The target is ribonuclease P protein component 2 from a Candidatus Bathyarchaeota archaeon, and the binder is a nanobody that approaches it mainly through its CDR2 loop. The structures and binding effects described here may be plausible, but all are computed rather than measured.

Target sequence: MLSRERRRYIFIRIDCDRAPNERVFRSALLSSFTRLFGEYGASQANIAFIEYNEDMKYAIIRCSHRALPMVRASIVAVTRINGEEAAMHVLLVSGTLKSLRRKMVNILQRGMKGN

Starting nanobody: EVQLLESGGGLVQAGDSLRLSCAASGRTFEDLSMGWFRQAPGKEREFVAAIRRGVPLTYYADSVKGRFTISRDNAKNTVYLQMNSLKPEDTAIYYCAAVEKLPRDEVDRPSGWNYWGQGTQVTVSS

A model of the two together, with the target as the first chain:
């Protein structure tokens, strides 16, 4: 019997004054991971960048289940992006993108003002 | 290039319900935030509702909250506007709109939207 590596989808909130563009976000996360766990670790985590929303300051990434603790650590270890103070928070983890997005609505909708 | 086609408009009585549809073509629908605006005769175009790409956050004008519901079906490349408890004041041409990037402070402004349909008439009689 073969065991398949389970995927995990991660909802990341980015707390910052000015949201970085997607390229800068990707670099900050990958640099954090490499600093903490090395380049071999980064290549083994199977990190995929699924969605980035600059306007709403969030990201969705995917990684292998085995890498989840290292990816979570790498996210929280980011304290600066583009030289400015920033923080990243893991708000949800899910096995499917559909389930993750459904749960994200409540979190993001409560944070909105106006229309 | 995005093409938008509204449908479902018509003449109804006050208190009735109506569902508008807007089919999008020419670009990946999943990458577009979608919205509805309306324009009554002699008035400026006004915001009705919007739904974001990705995580489908929704926005409503105060005048329609609780009565109208925006939704999207990415498999059918279509956005919907369910309009319940219609009033004569809802009489207008309803326009579908779309945009790739939608800053929060541009949601309720026509200038925040790049692509527009031709509109569909909704008339609500007393």
């Amino acid at each position: 019997m073969l065991s398949r590596e389970r995927r995990r989808y991660i909802f990341i909130r980015i707390d910052c004054d000015r949201a970085p563009n997607e390229r800068v976000f990707r670099s900050a996360l990958l640099s954090s991971f490499t600093r903490l766990f090395g380049e071999y670790g980064a290549s083994q985590a199977n990190i995929a960048f699924i969605e980035y929303n600059e306007d709403m300051k969030y990201a969705i990434i995917r990684c292998s289940h085995r890498a989840l603790p290292m990816v979570r650590a790498s996210i929280v270890a980011v304290t600066r992006i583009n030289g400015e103070e920033a923080a990243m928070h893991v708000l949800l983890v899910s096995g499917t993108l559909k389930s993750l997005r459904r749960k994200m609505v409540n979190i993001l909708q409560r944070g909105m003002k106006g229309n | 290039e995005v093409q938008l086609l509204e449908s479902g408009g018509g003449l109804v009585q006050a208190g009735d319900s109506l569902r508008l549809s807007c089919a999008a073509s020419g670009r990946t629908f999943e990458d577009l935030s979608m919205g509805w605006f309306r324009q009554a005769p002699g008035k400026e175009r006004e915001f009705v509702a919007a739904i974001r790409r990705g995580v489908p956050l929704t926005y409503y004008a105060d005048s329609v909250k609780g009565r109208f519901t925006i939704s999207r079906d990415n498999a059918k490349n279509t956005v919907y506007l369910q309009m319940n408890s219609l009033k004569p004041e809802d009489t207008a041409i309803y326009y579908c709109a779309a945009v790739e990037k939608l800053p929060r402070d541009e949601v309720d402004r026509p200038s925040g939207w790049n692509y527009w349909g031709q509109g569909t008439q909704v008339t609500v009689s007393s």

Numbering runs sequentially along each chain, with no antibody scheme. In CDR2, the binder's V55, P56, L57 and Y59 lie along a target helix bearing M104, V105, L108, Q109 and M112. Binder R52 and L57 rest on the target's loop residue M56, and binder V55 reaches the target's strand residue Y58. Hydrogen bonds join binder R53 to the backbone of target Y52, the backbone of binder T58 to target Q109, and the backbone of binder L102, in CDR3, to target D55.

Each step makes swaps in the template, the best design so far, and is compared with it.

## Step 1: positions 52 and 54

What happens with R52->H + G54->Y in CDR2?

Prediction: a large loss. In the template, binder R52 lies against target M56, while G54 only grazes target E51, Y58 and R101. The variant cannot be placed reliably. Histidine is shorter than arginine and usually uncharged, and tyrosine adds considerable bulk, so either could be responsible.

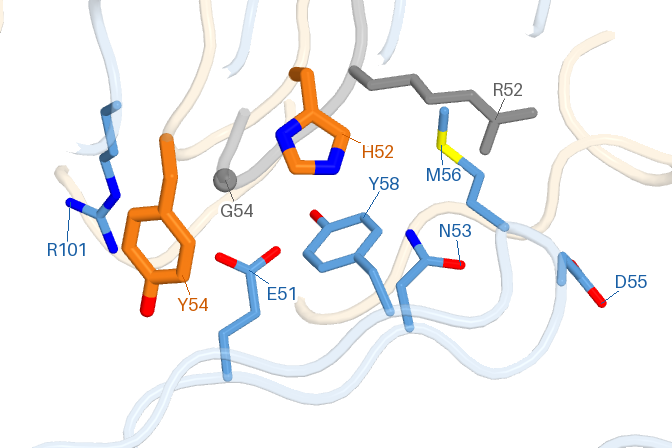
G54->Y + R52->H near target E51, D55, M56 and R101, with old side chains in gray, new ones in orange and target residues in blue. Throughout, dashed lines are the polar contacts of just the one model drawn; a bond that most other predictions lack is treated as absent in the text.

## Step 2: positions 59 and 104

How does the design fare with Y59->F + R104->S?

Prediction: the loss is large. Binder Y59 leans on target M112, and R104, in CDR3, has no lasting contact. The swaps remove a hydroxyl and a positive charge, and no dependable binding position emerges. The starting contacts do not explain so large an effect.

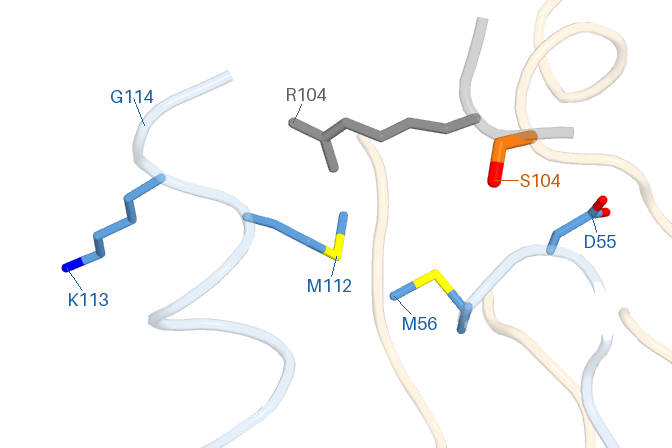
R104->S with target D55, M56 and M112.

## Step 3: positions 55 and 102

What follows from V55->N + L102->D?

Prediction: a large loss, with the variant's placement uncertain. Binder V55 nestles among target Y58, M104, V105 and L108, a greasy patch that probably suits polar asparagine poorly. Aspartate at 102 could also repel target D55, to which the L102 backbone hydrogen-bonds.

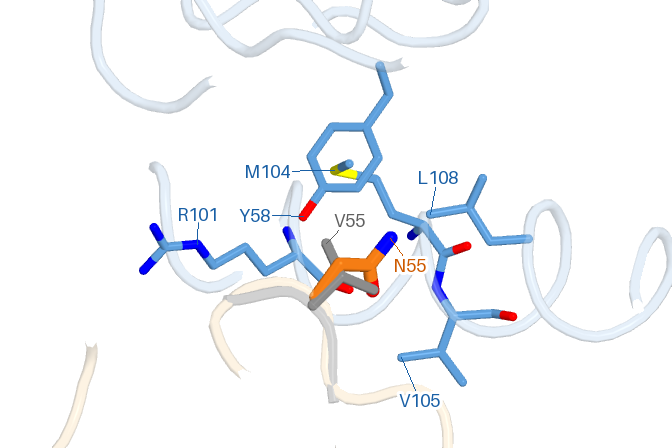
V55->N laid onto the template's pose, among target Y58, M104, V105 and L108.

## Step 4: positions 54 and 104

Does G54->A + R104->V change the picture?

Prediction: this pair brings a large loss. Neither original residue does much at the interface: binder G54 skims target E51, Y58 and R101, and R104 has no steady partner. The variant finds no convincing position, and the contacts offer no clear reason.

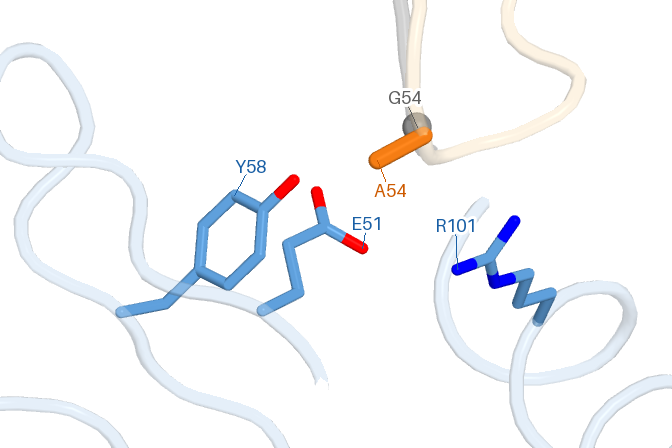
G54->A beside target E51, Y58 and R101.

## Step 5: positions 57 and 102

Where does L57->I + L102->M leave the design?

Prediction: a plain loss. Binder L57 fits between target M56, L108, Q109 and M112, while L102 bonds to target D55 through its backbone. Both replacements are hydrophobic, yet the binding position becomes uncertain. Isoleucine branches closer to the backbone than leucine and may fit less well, though methionine could contribute too.

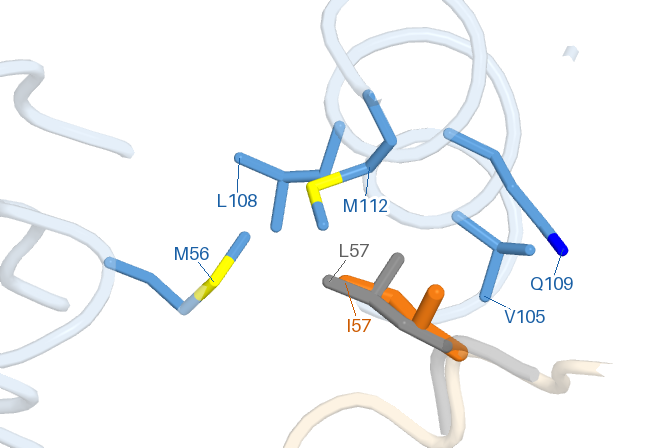
L57->I among target M56, L108, Q109 and M112.

## Step 6: positions 54 and 103

What comes of G54->F + P103->R?

Prediction: a plain gain. Where binder G54 made only glancing contact, F54 settles against target E51 and R101. R103, like the proline before it, hardly meets target D55. Elsewhere, binder R104 gains a backbone hydrogen bond to D55, while the bonds from binder R53 and L102 disappear.

The ring may fill unused space along the two long target side chains, and removing proline may let CDR3 rearrange. Their shares cannot be separated, and both swaps enter the template.

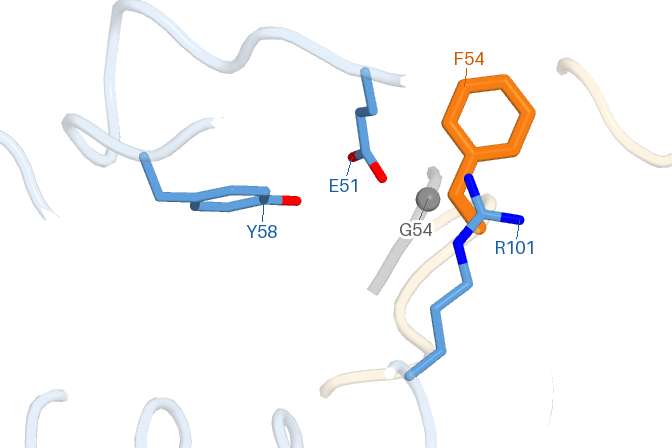
G54->F beside target E51, Y58 and R101.

## Step 7: positions 57 and 59

How does the new template respond to L57->I + Y59->M?

Prediction: it suffers a large loss. Binder I57 keeps target M56, L108 and M112 but loses V105 and Q109, both of which leucine reaches in this template. M59 still touches target M112, while binder R104 leaves target M56. As in step 5, leucine's shape may matter, although the missing ring at 59 is another candidate.

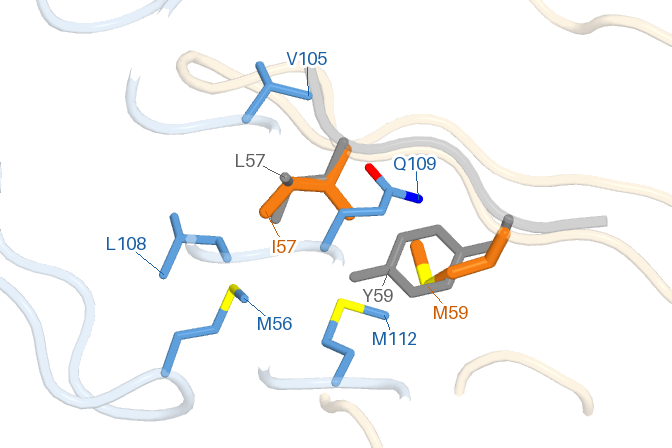
L57->I + Y59->M with target M56, V105, L108, Q109 and M112.

## Step 8: positions 54 and 59

What is the effect of F54->L + Y59->R?

Prediction: essentially no change. Binder L54 lies against target E51 and R101 as phenylalanine does, suggesting that a ring is not essential there. R59 gives up target M112 and instead touches target N115, hydrogen-bonding to its backbone. That exchange may roughly balance, and the template keeps F54 and Y59.

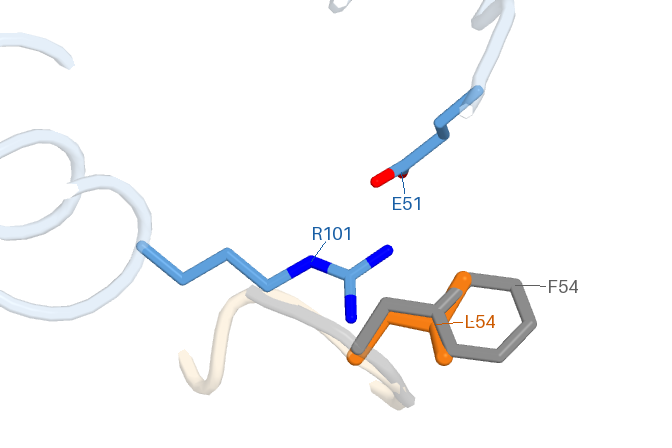
F54->L against target E51 and R101.

## Step 9: positions 54 and 57

What does F54->I + L57->K do?

Prediction: a large loss results. Binder F54 rests on target E51 and R101, and L57 spans target M56 and the helix from V105 to M112. The variant has no trustworthy placement. Burying lysine's charge in that mostly nonpolar site is a plausible cost, though isoleucine at 54 is not cleared.

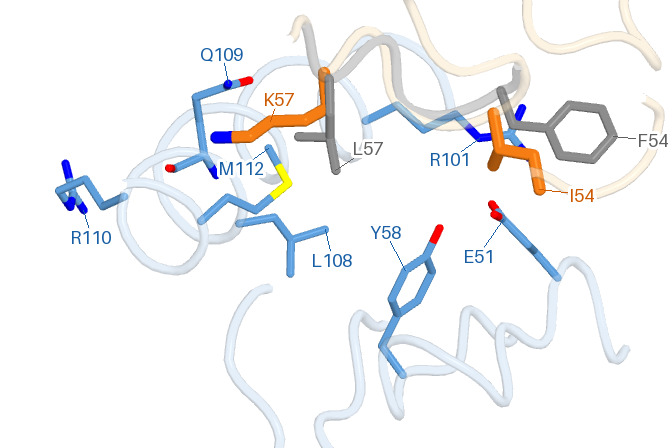
L57->K + F54->I laid onto the template's pose, near target E51, R101, L108 and M112.

## Step 10: positions 54 and 58

How does F54->Y + T58->Q turn out?

Prediction: the gain is plain. Binder Y54 stays against target E51 and R101, and Q58 keeps the backbone hydrogen bond to target Q109. A hydroxyl may suit the charged surroundings of 54, but the unchanged contacts do not explain the improvement or assign it to either swap.

Both are carried into the template. Tyrosine at 54 also appeared in step 1, which now casts more suspicion on that step's R52->H.

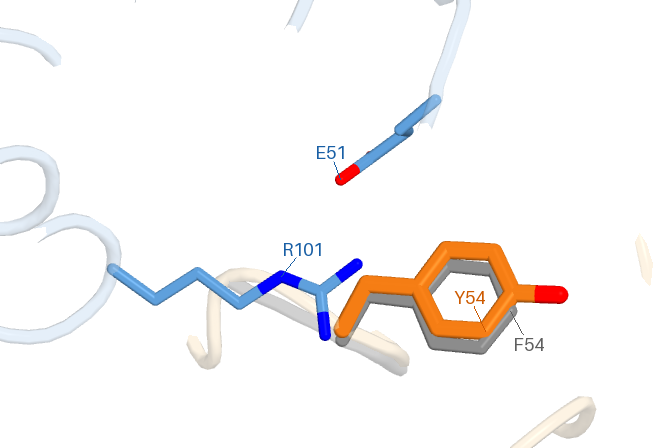
F54->Y against target E51 and R101.

## Step 11: positions 54 and 58

What about Y54->K + Q58->Y?

Prediction: a large loss, and no settled binding position. Lysine at 54 could pair with target E51, but it also faces the positive target R101 and lacks tyrosine's broad surface. Binder Q58 bonds to target Q109 through its backbone, which a bulky ring might displace. Either could be at fault.

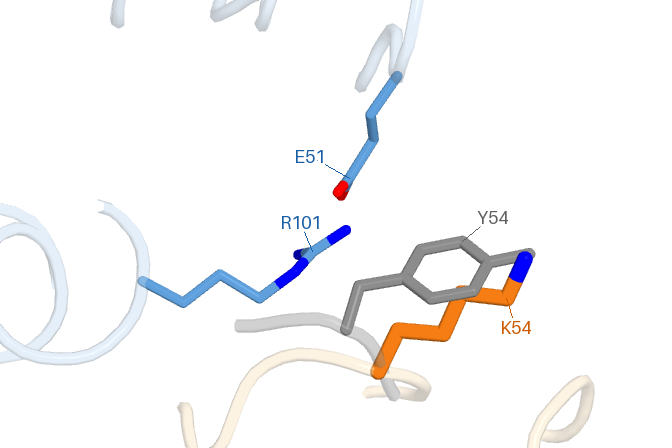
Y54->K beside target E51 and R101.

## Step 12: positions 52 and 103

What is the result of R52->H + R103->P?

Prediction: the design takes a large loss. Binder R52 lies on target M56, R103 only brushes target D55, and the variant cannot be placed with confidence. Histidine at 52 again accompanies a loss, perhaps because it lacks arginine's reach. Restoring proline could equally undo the CDR3 arrangement seen since step 6.

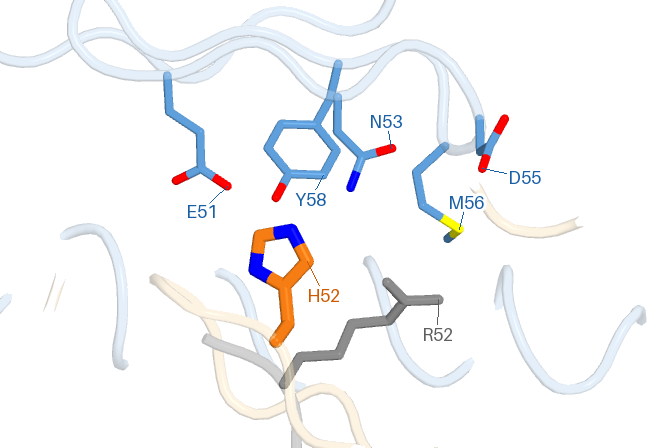
R52->H near target E51, N53, D55 and M56.

## Step 13: positions 54 and 104

How does Y54->M + R104->S compare with the template?

Prediction: a large loss. Binder M54 still meets target E51 and R101. In the template, binder R104 forms a salt bridge and hydrogen bonds with target D55 and lies against D55 and M56. Serine retains some hydrogen bonding but loses the packing and the salt bridge, and binder R52 pairs with D55 instead.

The contacts suggest that arginine's length and charge are missed at 104, although methionine may also be a poorer fit at 54.

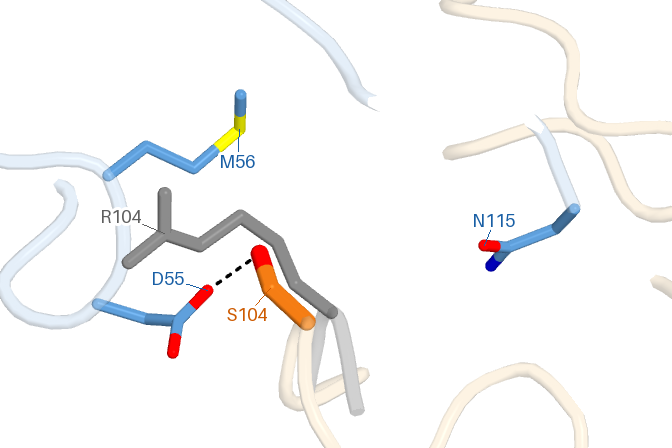
R104->S with target D55, M56 and N115.

## Step 14: positions 54 and 104

And with Y54->D + R104->N?

Prediction: here the loss is large, and the placement is unreliable. Aspartate replaces the binder's ring with a short acid near target E51, which may repel it. Asparagine at 104 cannot reproduce arginine's salt bridge to target D55 and has less reach toward target M56.

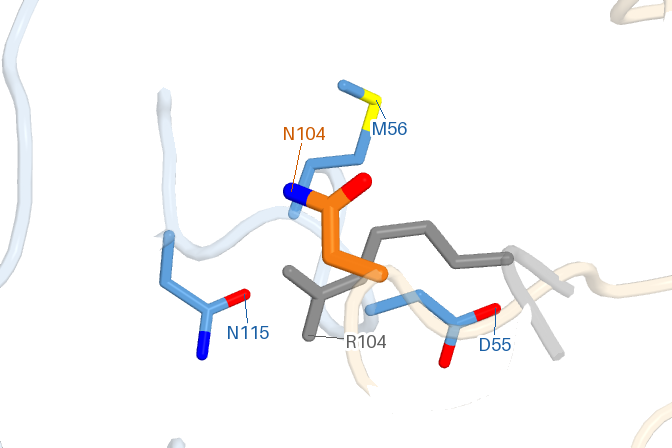
R104->N with target D55, M56 and N115.

## Step 15: positions 56 and 102

What happens with P56->S + L102->K?

Prediction: a large loss follows. Binder P56 sits on target V105, and L102 now scarcely touches target D55. Although lysine might attract that aspartate, no credible position emerges. Serine may cost both a nonpolar contact and proline's stiffening of CDR2, but its effect is not isolated.

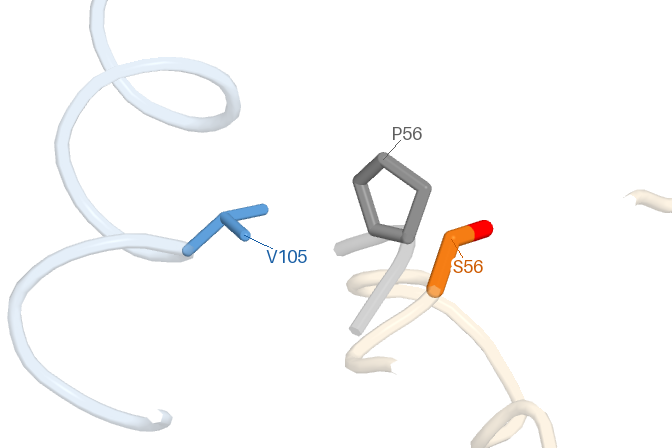
P56->S beside target V105.

## Step 16: positions 54 and 59

Where does Y54->F + Y59->R lead?

Prediction: to a plain loss. Binder F54 keeps target E51 and R101, but R59 leaves target M112 and finds no steady partner. In step 8, arginine reached target N115 and the design held level, so the missing compensation may matter here. The lost hydroxyl at 54 could contribute as well.

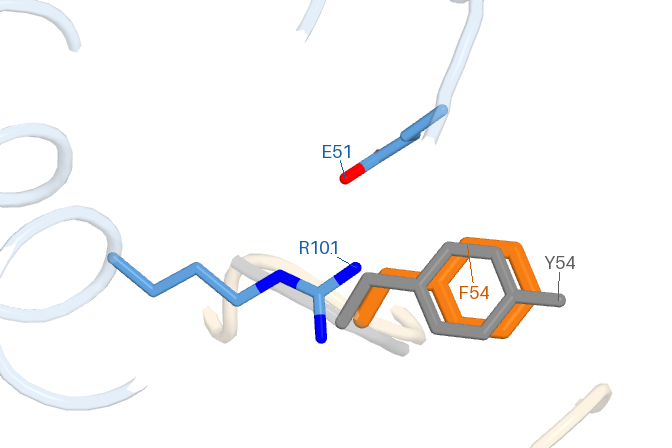
Y54->F against target E51 and R101.

## Step 17: positions 57 and 102

What comes of L57->Y + L102->Y?

Prediction: a large loss, with no dependable placement. Binder L57 is surrounded by target M56, V105, L108, Q109 and M112, where tyrosine may be too big. L102 has only a marginal contact with target D55, but a ring there could still disturb CDR3.

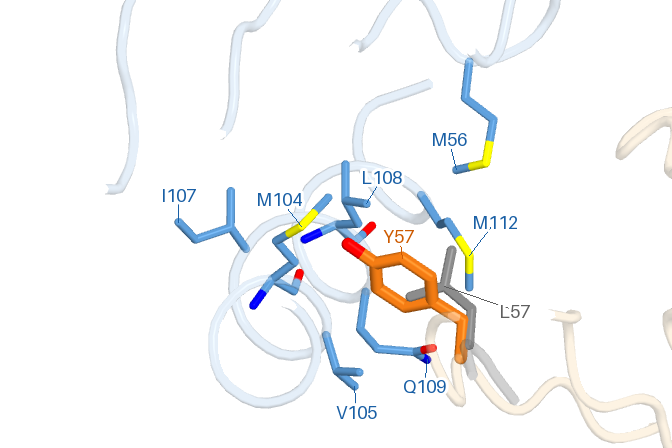
L57->Y laid onto the template's pose, among target M56, V105, L108, Q109 and M112.

## The resulting design

The best design is the template from step 10, which differs from the start by G54->Y + T58->Q + P103->R. Its predicted gain over the start is large, and its modelled interface is moderately confident.

Final nanobody: EVQLLESGGGLVQAGDSLRLSCAASGRTFEDLSMGWFRQAPGKEREFVAAIRRYVPLQYYADSVKGRFTISRDNAKNTVYLQMNSLKPEDTAIYYCAAVEKLRRDEVDRPSGWNYWGQGTQVTVSS

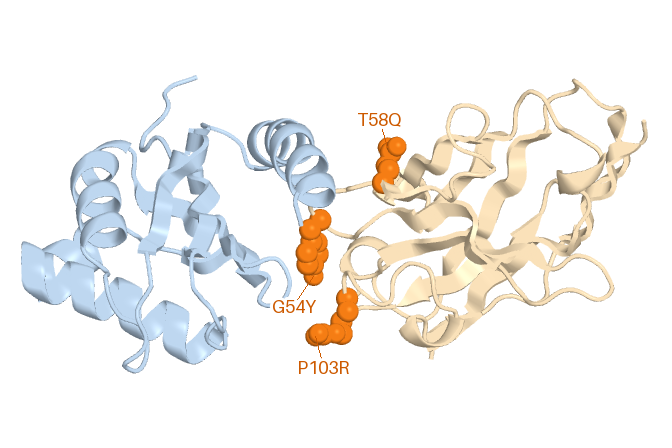
The whole final complex, with the target in pale blue, the binder in pale orange and the side chains that differ from the start as orange spheres.

## What this target wants

Because all swaps came in pairs, preferences at single positions are inferences. The predictions favor a nonpolar CDR2 surface along the target helix: binder V55 against M104 and V105, P56 on V105, and Y59 on M112. Between them, leucine at 57 joins the helix to target M56.

At binder position 54, they favor a large uncharged side chain against target E51 and R101. Tyrosine features in the best design, and phenylalanine and leucine also appear workable. Binder Q58 holds target Q109 through its backbone. At the target's D55 and M56, the favored arrangement has binder R52 on the methionine and R104 providing both packing and a salt bridge, with arginine beside it at 103.

The changes to avoid, all associated with predicted losses, are charge at 54, polar replacements at 55 and 56, isoleucine, lysine or tyrosine at 57, and shorter side chains at 52 or 104. Every variant that replaced binder L102 also lost ground, so the predictions favor leaving it in place despite its faint contact.